Substitutions in a nanobody designed against bacterial ThiS

The target was ThiS, a small sulfur-carrier protein of bacterial thiamine biosynthesis. The site comprised a strand running from K10 to L14, the loop residues R15 and Y18, and the helical residues E26 and L27. All structures and binding outcomes described here were computed, and none was measured.

Target sequence: MRIVFLPSRKELELRGSYRVADLLRELKLLPGTVLVIRNNEMLTTEDLVDDTDTVEIRNVISGGAA

Starting nanobody sequence: QVKLQQSGGGLVQPGGSLRLSCAASESVSGISREGWYRQAPGNQRELVATIDSDGNIKYADSVKGRFTISRDNAKNTVYLQMNNLEPGDTAVYYCNLKVQITIRLAIVYWGQGTQVTVSS

The two are predicted to dock like this:
């Protein structure tokens, strides 16, 4: 799968199929600290991603917009 | 932080030649693949040529015999020699560098893109 971190646009390639929870563990990211997005839709920790997917990862914004 | 700087594009007549360059900002260890991709307006980005760490080279069928990928390790630079250019070769060309971290995980770097236009 192609992984794009936002806003930095750092790009990784990760081979295999993962539940989102296991993807985050592989990348050493804590669930709840990031949003995982595919095709403009947020994924849950139980969703599956594979080698055909492009996944965007953003930090969780904890404050409201001002 | 590795940055890829592209050069060598431009406007050329059919049958002409161009040489594209892609220079890395520093020497990079762990490279598993380097390559060239292109994207014409309205199309998806397509593979043009790749060279892997074992020296195996792959070309798209549409460019075989006309394009040559090469590497100069002393200059941290990958080249694409493009001969007998056709209007169908018109696209933005991107170089790509893949650095292997683990057997399953790689960092992927892209150049900024360079325009190649083949027109009379």
């Amino acid at each position: 799968m192609r992984i794009v971190f936002l806003p930095s646009r750092k790009e990784l390639e990760l081979r295999g199929s993962y539940r989102v929870a296991d993807l985050l563990r592989e990348l050493k990211l804590l669930p709840g600290t990031v949003l995982v997005i595919r095709n403009n839709e947020m994924l849950t920790t139980e969703d599956l991603v594979d080698d055909t997917d492009t996944v965007e990862i953003r930090n969780v914004i904890s404050g409201g917009a001002a | 932080q590795v940055k890829l700087q592209q050069s060598g594009g431009g406007l050329v007549q059919p049958g002409g030649s161009l040489r594209l360059s892609c220079a890395a900002s520093e020497s990079v260890s762990g490279i598993s693949r380097e390559g060239w991709y292109r994207q014409a307006p309205g199309n998806q980005r397509e593979l043009v040529a790749t060279i892997d760490s074992d020296g195996n080279i792959k070309y798209a069928d549409s460019v075989k015999g006309r394009f040559t990928i090469s590497r100069d390790n002393a200059k941290n630079t990958v080249y694409l020699q493009m001969n007998n250019l056709e209007p169908g070769d018109t696209a933005v060309y991107y170089c790509n560098l893949k650095v292997q971290i683990t057997i399953r995980l790689a960092i992927v770097y892209w150049g900024q893109g360079t325009q190649v236009t083949v027109s009379s």

Residues were numbered sequentially along each chain, without an antibody numbering scheme. In the starting model, the nanobody's CDR3 lay along the target strand, with backbone hydrogen bonds from R104, A106 and V108 to target R15, E13 and E11, respectively. Binder L105 packed against target L12 and L14, I107 against L12, and V108 against E11. Binder K98 formed a salt bridge with target E13, and framework W110 hydrogen-bonded to E11. All substitutions were in the binder, and each variant was built on and compared with the best design up to that point, termed the reference.

As a result of A106S+I107L, predicted affinity held about level. S106 kept the backbone hydrogen bond to target E13, which does not involve the side chain. L107 packed against target L12 as isoleucine had, and also reached K10. These conservative changes appeared to be tolerated, and the starting design remained the reference.

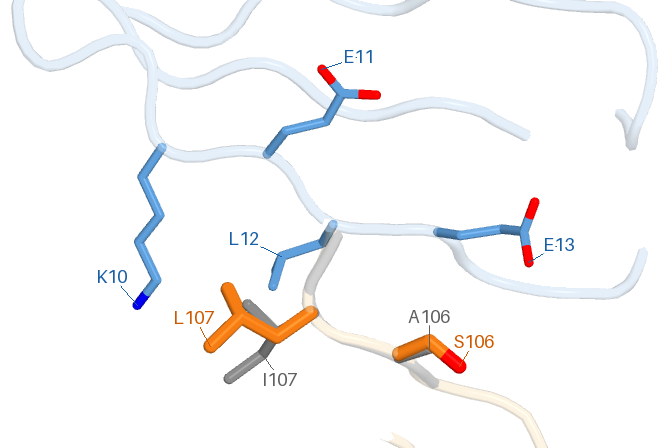
A106S+I107L beside target K10, E11, L12 and E13, with old side chains in gray, new ones in orange and target residues in blue. Each close-up shows one of several predicted models, with close polar atoms joined by dashes; the description keeps to bonds found in a majority of the models.

Predicted affinity following R104K+A106S turned out essentially unchanged. Lysine preserved both the positive charge at 104 and the backbone hydrogen bond to target R15, while S106 again bonded to E13 through its backbone. With the same contacts in place, the reference stayed as it was.

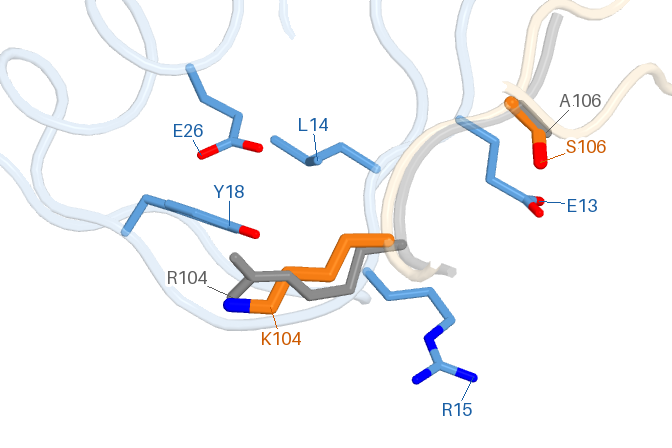
R104K+A106S with target E13, L14, R15, Y18 and E26.

For A106L+I107D, the direction of predicted binding was upward. L106 retained the backbone bond to target E13 and added packing against that residue, beyond what alanine had offered. D107 still touched target L12 and formed a salt bridge with K10. Nearby, binder V108 gained a backbone hydrogen bond to K10 and packing against L12. A larger nonpolar surface and a complementary charge could both have contributed, and the pair was carried into the new reference.

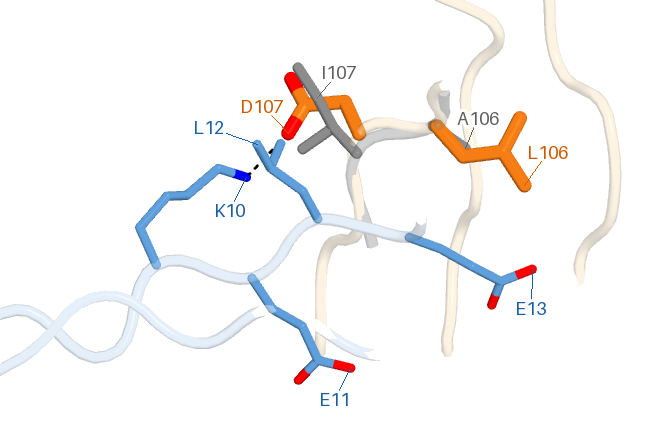
A106L+I107D with target K10, E11, L12 and E13.

Put simply, L105A+L106R made the modelled binder hold the target far less tightly. Where L105 had packed against target L12 and L14, alanine only grazed the strand. R106 kept its predecessor's contacts and added a salt bridge with target E13, but binder D107 and V108 lost their bonds to K10. The new charge pair apparently could not offset the lost hydrophobic packing and bonds, and the variant was discarded.

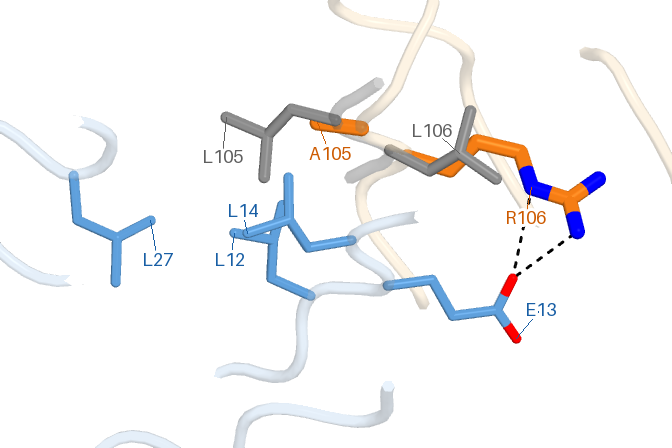
L105A+L106R with target L12, E13, L14 and L27.

With L105I+L106F+D107N, predicted affinity decreased. I105 still packed against target L12 and L14, and F106 extended its packing from E13 to R15. Neutral N107, however, lost the salt bridge with target K10 and was left with only marginal contact, while the V108 backbone bond to K10 also disappeared. Loosening at this end of the strand was a plausible cause, although it was not tested separately. The reference was retained.

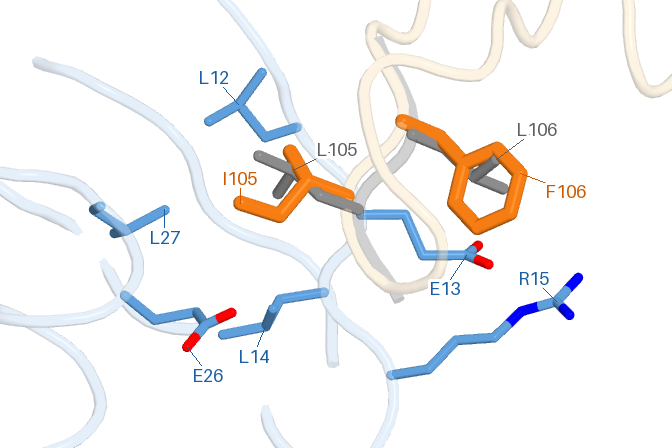
L105I+L106F with target L12, E13, L14, R15, E26 and L27.

Predicted affinity after S29D+S32D+D107P came out much lower, and the complex could not be modelled reliably. The two CDR1 serines had made no consistent target contact, whereas D107 had paired with target K10. Proline removes that charge and restricts the backbone in the middle of the paired strand, making it a likely source of the loss. None of these changes was kept.

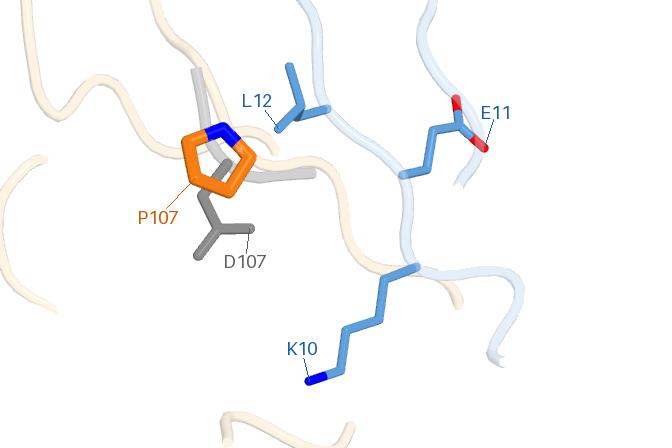
D107P with target K10, E11 and L12.

The computed direction for I103D+V108R was sharply downward, with no dependable binding pose. I103 had only brushed target R15, but V108 had made backbone bonds to K10 and E11 and packed against E11, L12 and E13. A long, charged arginine may have fitted poorly where the compact valine sat, though an effect of D103 could not be excluded. The reference stood.

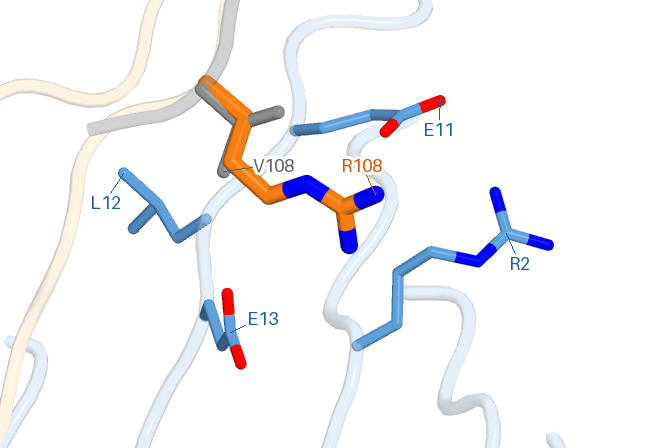
V108R with target R2, E11, L12 and E13.

L105T+L106Y was predicted to make the binder stick much less tightly, and its position on the target became uncertain. Threonine offered a shorter, more polar side chain to target L12 and L14, while tyrosine put a bulky ring where leucine had rested on E13. Since another aromatic residue had been accommodated at 106, suspicion fell mainly on position 105. The variant was set aside.

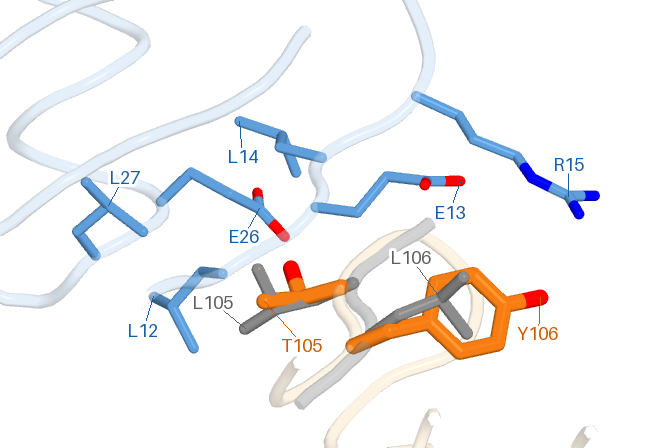
L105T+L106Y with target L12, E13, L14, R15, E26 and L27.

As a result of S32D+R33S+I57T, predicted affinity increased. None of the original residues had contacted the target consistently, and neither S33 in CDR1 nor T57 in CDR2 did so afterwards. D32 formed a salt bridge with target R15, and binder L106 gained packing against the same arginine. Recruiting CDR1 through a complementary charge was the most direct explanation, though removing the adjacent positive charge at 33 may also have helped. All three substitutions entered the reference.

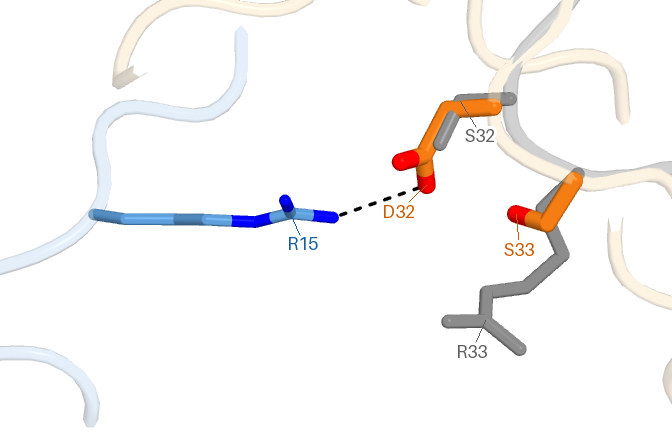
S32D+R33S with target R15.

Computed affinity following K98S+V108R turned out far lower. Serine lost the packing and salt bridge that K98 had made with target E13. R108 formed its own salt bridge with E13 and made backbone bonds to K10 and E11, but lacked valine's packing against the strand. The bridge from binder D32 to target R15 was also lost. Supplying the positive charge from another position thus seemed a poor replacement for the earlier arrangement, which was retained.

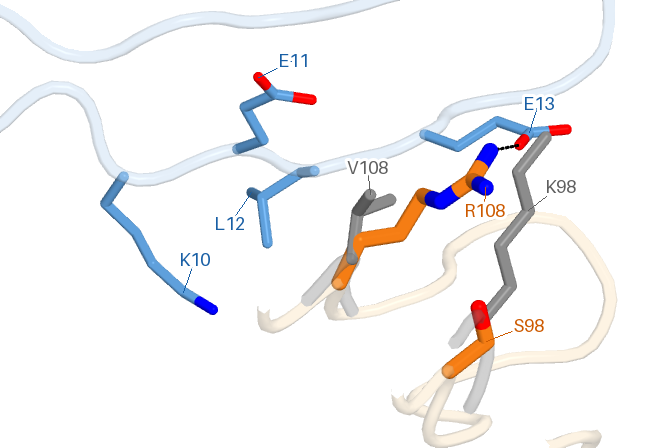
K98S+V108R with target K10, E11, L12 and E13.

For D32F+L105N+L106V, predicted binding moved steeply downward, and no credible complex emerged. Phenylalanine removed the charge facing target R15, and valine shortened the side chain that had covered E13 and R15. Polar asparagine replaced L105, which in this reference packed against target L27 as well as L12 and L14. Any of these changes could have been costly, and none was adopted.

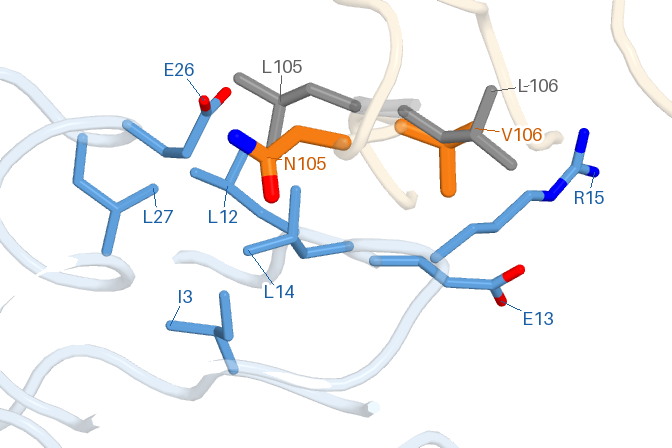
L105N+L106V, superimposed on the reference pose, with target I3, L12, E13, L14, R15, E26 and L27.

In short, L105K+D107H left the modelled binder far less able to hold the target, without a well-defined pose. Lysine introduced a charge at the position facing target L12, L14 and L27, and histidine removed the acidic partner of K10. Both changes probably worked against the local chemistry, and the reference was unchanged.

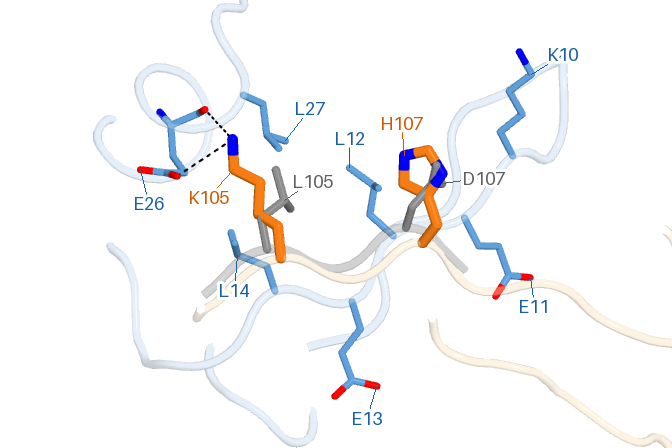
L105K+D107H with target K10, E11, L12, E13, L14, E26 and L27.

With R104I+L105E+L106P, predicted affinity fell greatly, and the binder again could not be placed with confidence. Isoleucine could in principle have kept the backbone bond from 104 to target R15. Glutamate, however, is ill suited to a patch of leucines, and proline lacks the amide hydrogen that position 106 could otherwise donate to target E13. Both packing and strand pairing may therefore have suffered, and the variant was dropped.

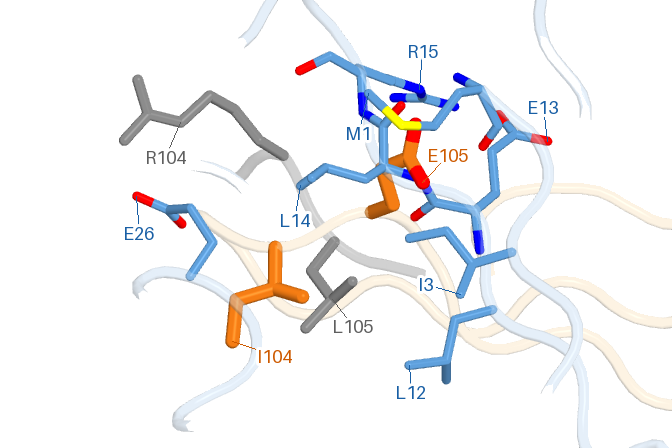
R104I+L105E, superimposed on the reference pose, with target M1, I3, L12, E13, L14, R15 and E26.

Predicted affinity after R104S+L106E proved much lower. The backbone bonds to target R15 and E13 both survived, but E106 lost leucine's packing against those residues and brought a negative charge close to E13. Binder D32 also lost its salt bridge with R15. Charge repulsion and reduced packing were likely contributors, suggesting that backbone pairing alone was insufficient. The reference was kept.

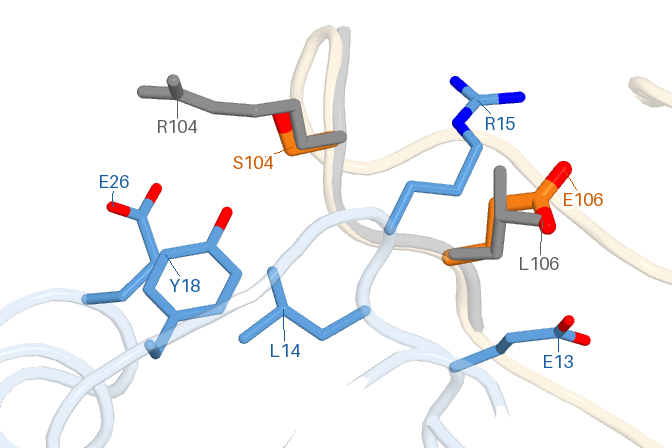
R104S+L106E with target E13, L14, R15, Y18 and E26.

The direction of computed binding for E34N+I103P was upward. Position 34 in CDR1 had no consistent target contact before or after, and P103 gave up isoleucine's faint contact with target R15. Contacts at these positions therefore did not explain the gain. Proline might have stiffened CDR3 just ahead of the paired segment, but this remained conjecture. The variant became the reference.

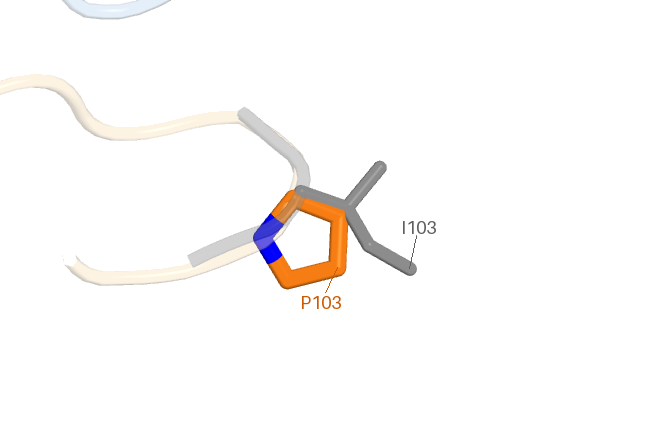
I103P, with no target residue close enough to be drawn.

N56R+D107L was predicted to make the binder stick less tightly. Position 56 in CDR2 made no consistent target contact with either side chain. L107 packed against target K10 and L12 but could not form aspartate's salt bridge with K10. Together with the earlier N107 variant, this suggested that charge at 107 was worth more than added nonpolar contact. Neither substitution was kept.

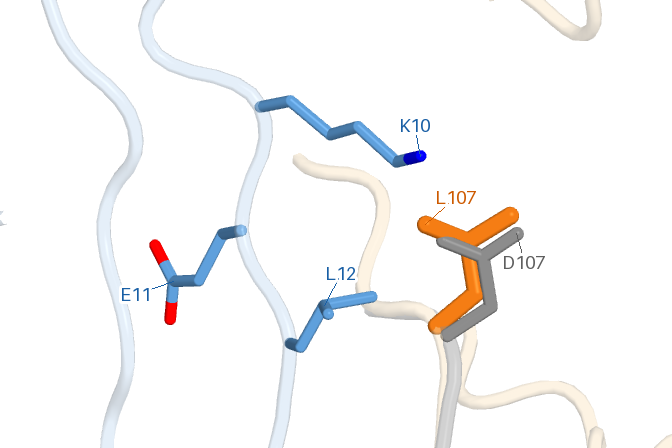
D107L with target K10, E11 and L12.

As a result of D32Q+K98N, predicted affinity decreased. The neutral amides lost the salt bridges with target R15 and E13, respectively, and neither made a steady contact in their place. Binder V108 gained a backbone bond to target K10, apparently too little to compensate. The separate value of each bridge was not resolved, and the reference retained both.

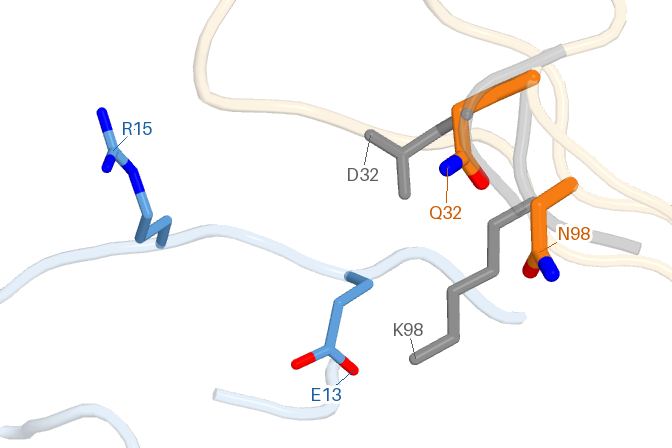
D32Q+K98N with target E13 and R15.

Modelled affinity following R104L+V108P turned out far lower. In this reference, R104 hydrogen-bonded to target Y18 and formed a salt bridge with E26; leucine kept only the backbone bond to R15. P108 still packed against target E11 and L12 but lost its packing on E13 and the backbone bond to E11, as expected for a residue without an amide hydrogen. The hydrogen bond from binder W110 to E11 also disappeared. Both ends of the paired segment thus seemed weakened, and the variant was not adopted.

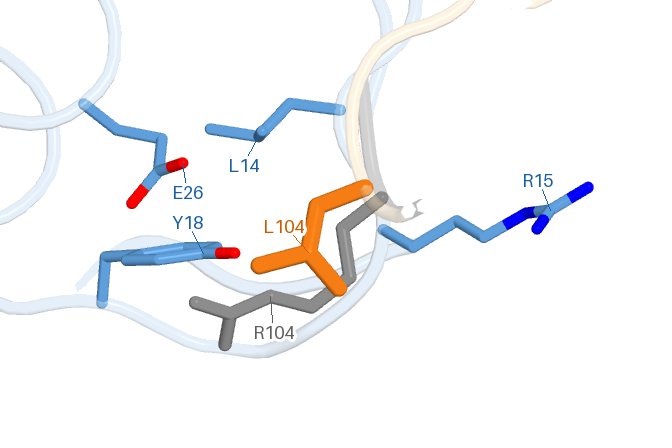
R104L with target L14, R15, Y18 and E26.

The best design overall carried S32D+R33S+E34N+I57T+I103P+A106L+I107D. It was predicted to bind far better than the starting nanobody, and its interface was modelled with confidence.

Final nanobody sequence: QVKLQQSGGGLVQPGGSLRLSCAASESVSGIDSNGWYRQAPGNQRELVATIDSDGNTKYADSVKGRFTISRDNAKNTVYLQMNNLEPGDTAVYYCNLKVQITPRLLDVYWGQGTQVTVSS

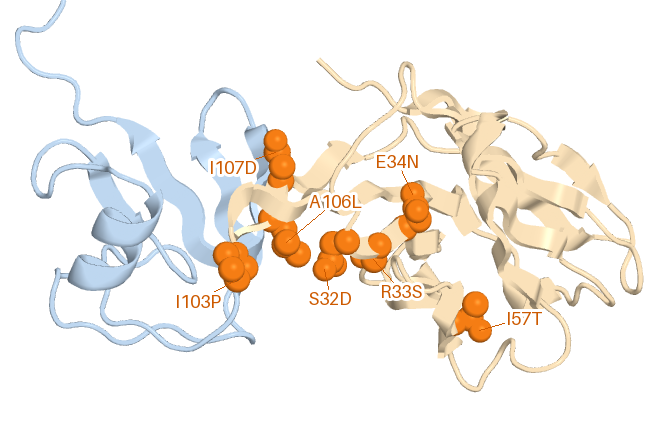
The final complex, with the target in pale blue, the binder in pale orange and side chains that differ from the start as orange spheres.

Overall, the predictions favored a CDR3 paired along the target strand, with backbone bonds from binder positions 104, 106 and 108 to R15, E13 and E11. They favored a sizeable aliphatic side chain at 105 against target L12, L14 and L27, leucine at 106 over E13 and R15, and a compact valine at 108, with W110 bonding to E11. Around this core they favored complementary charges: binder D107 for target K10, K98 for E13, D32 for R15, and R104 for E26, with a further hydrogen bond to Y18. The features to avoid were small, polar or charged residues at 105, an acid at 106, arginine at 108, loss of the charge pairs, and proline at 106 to 108, although proline was accepted at 103. Because every variant combined substitutions, these preferences for individual positions remained inferences from the models.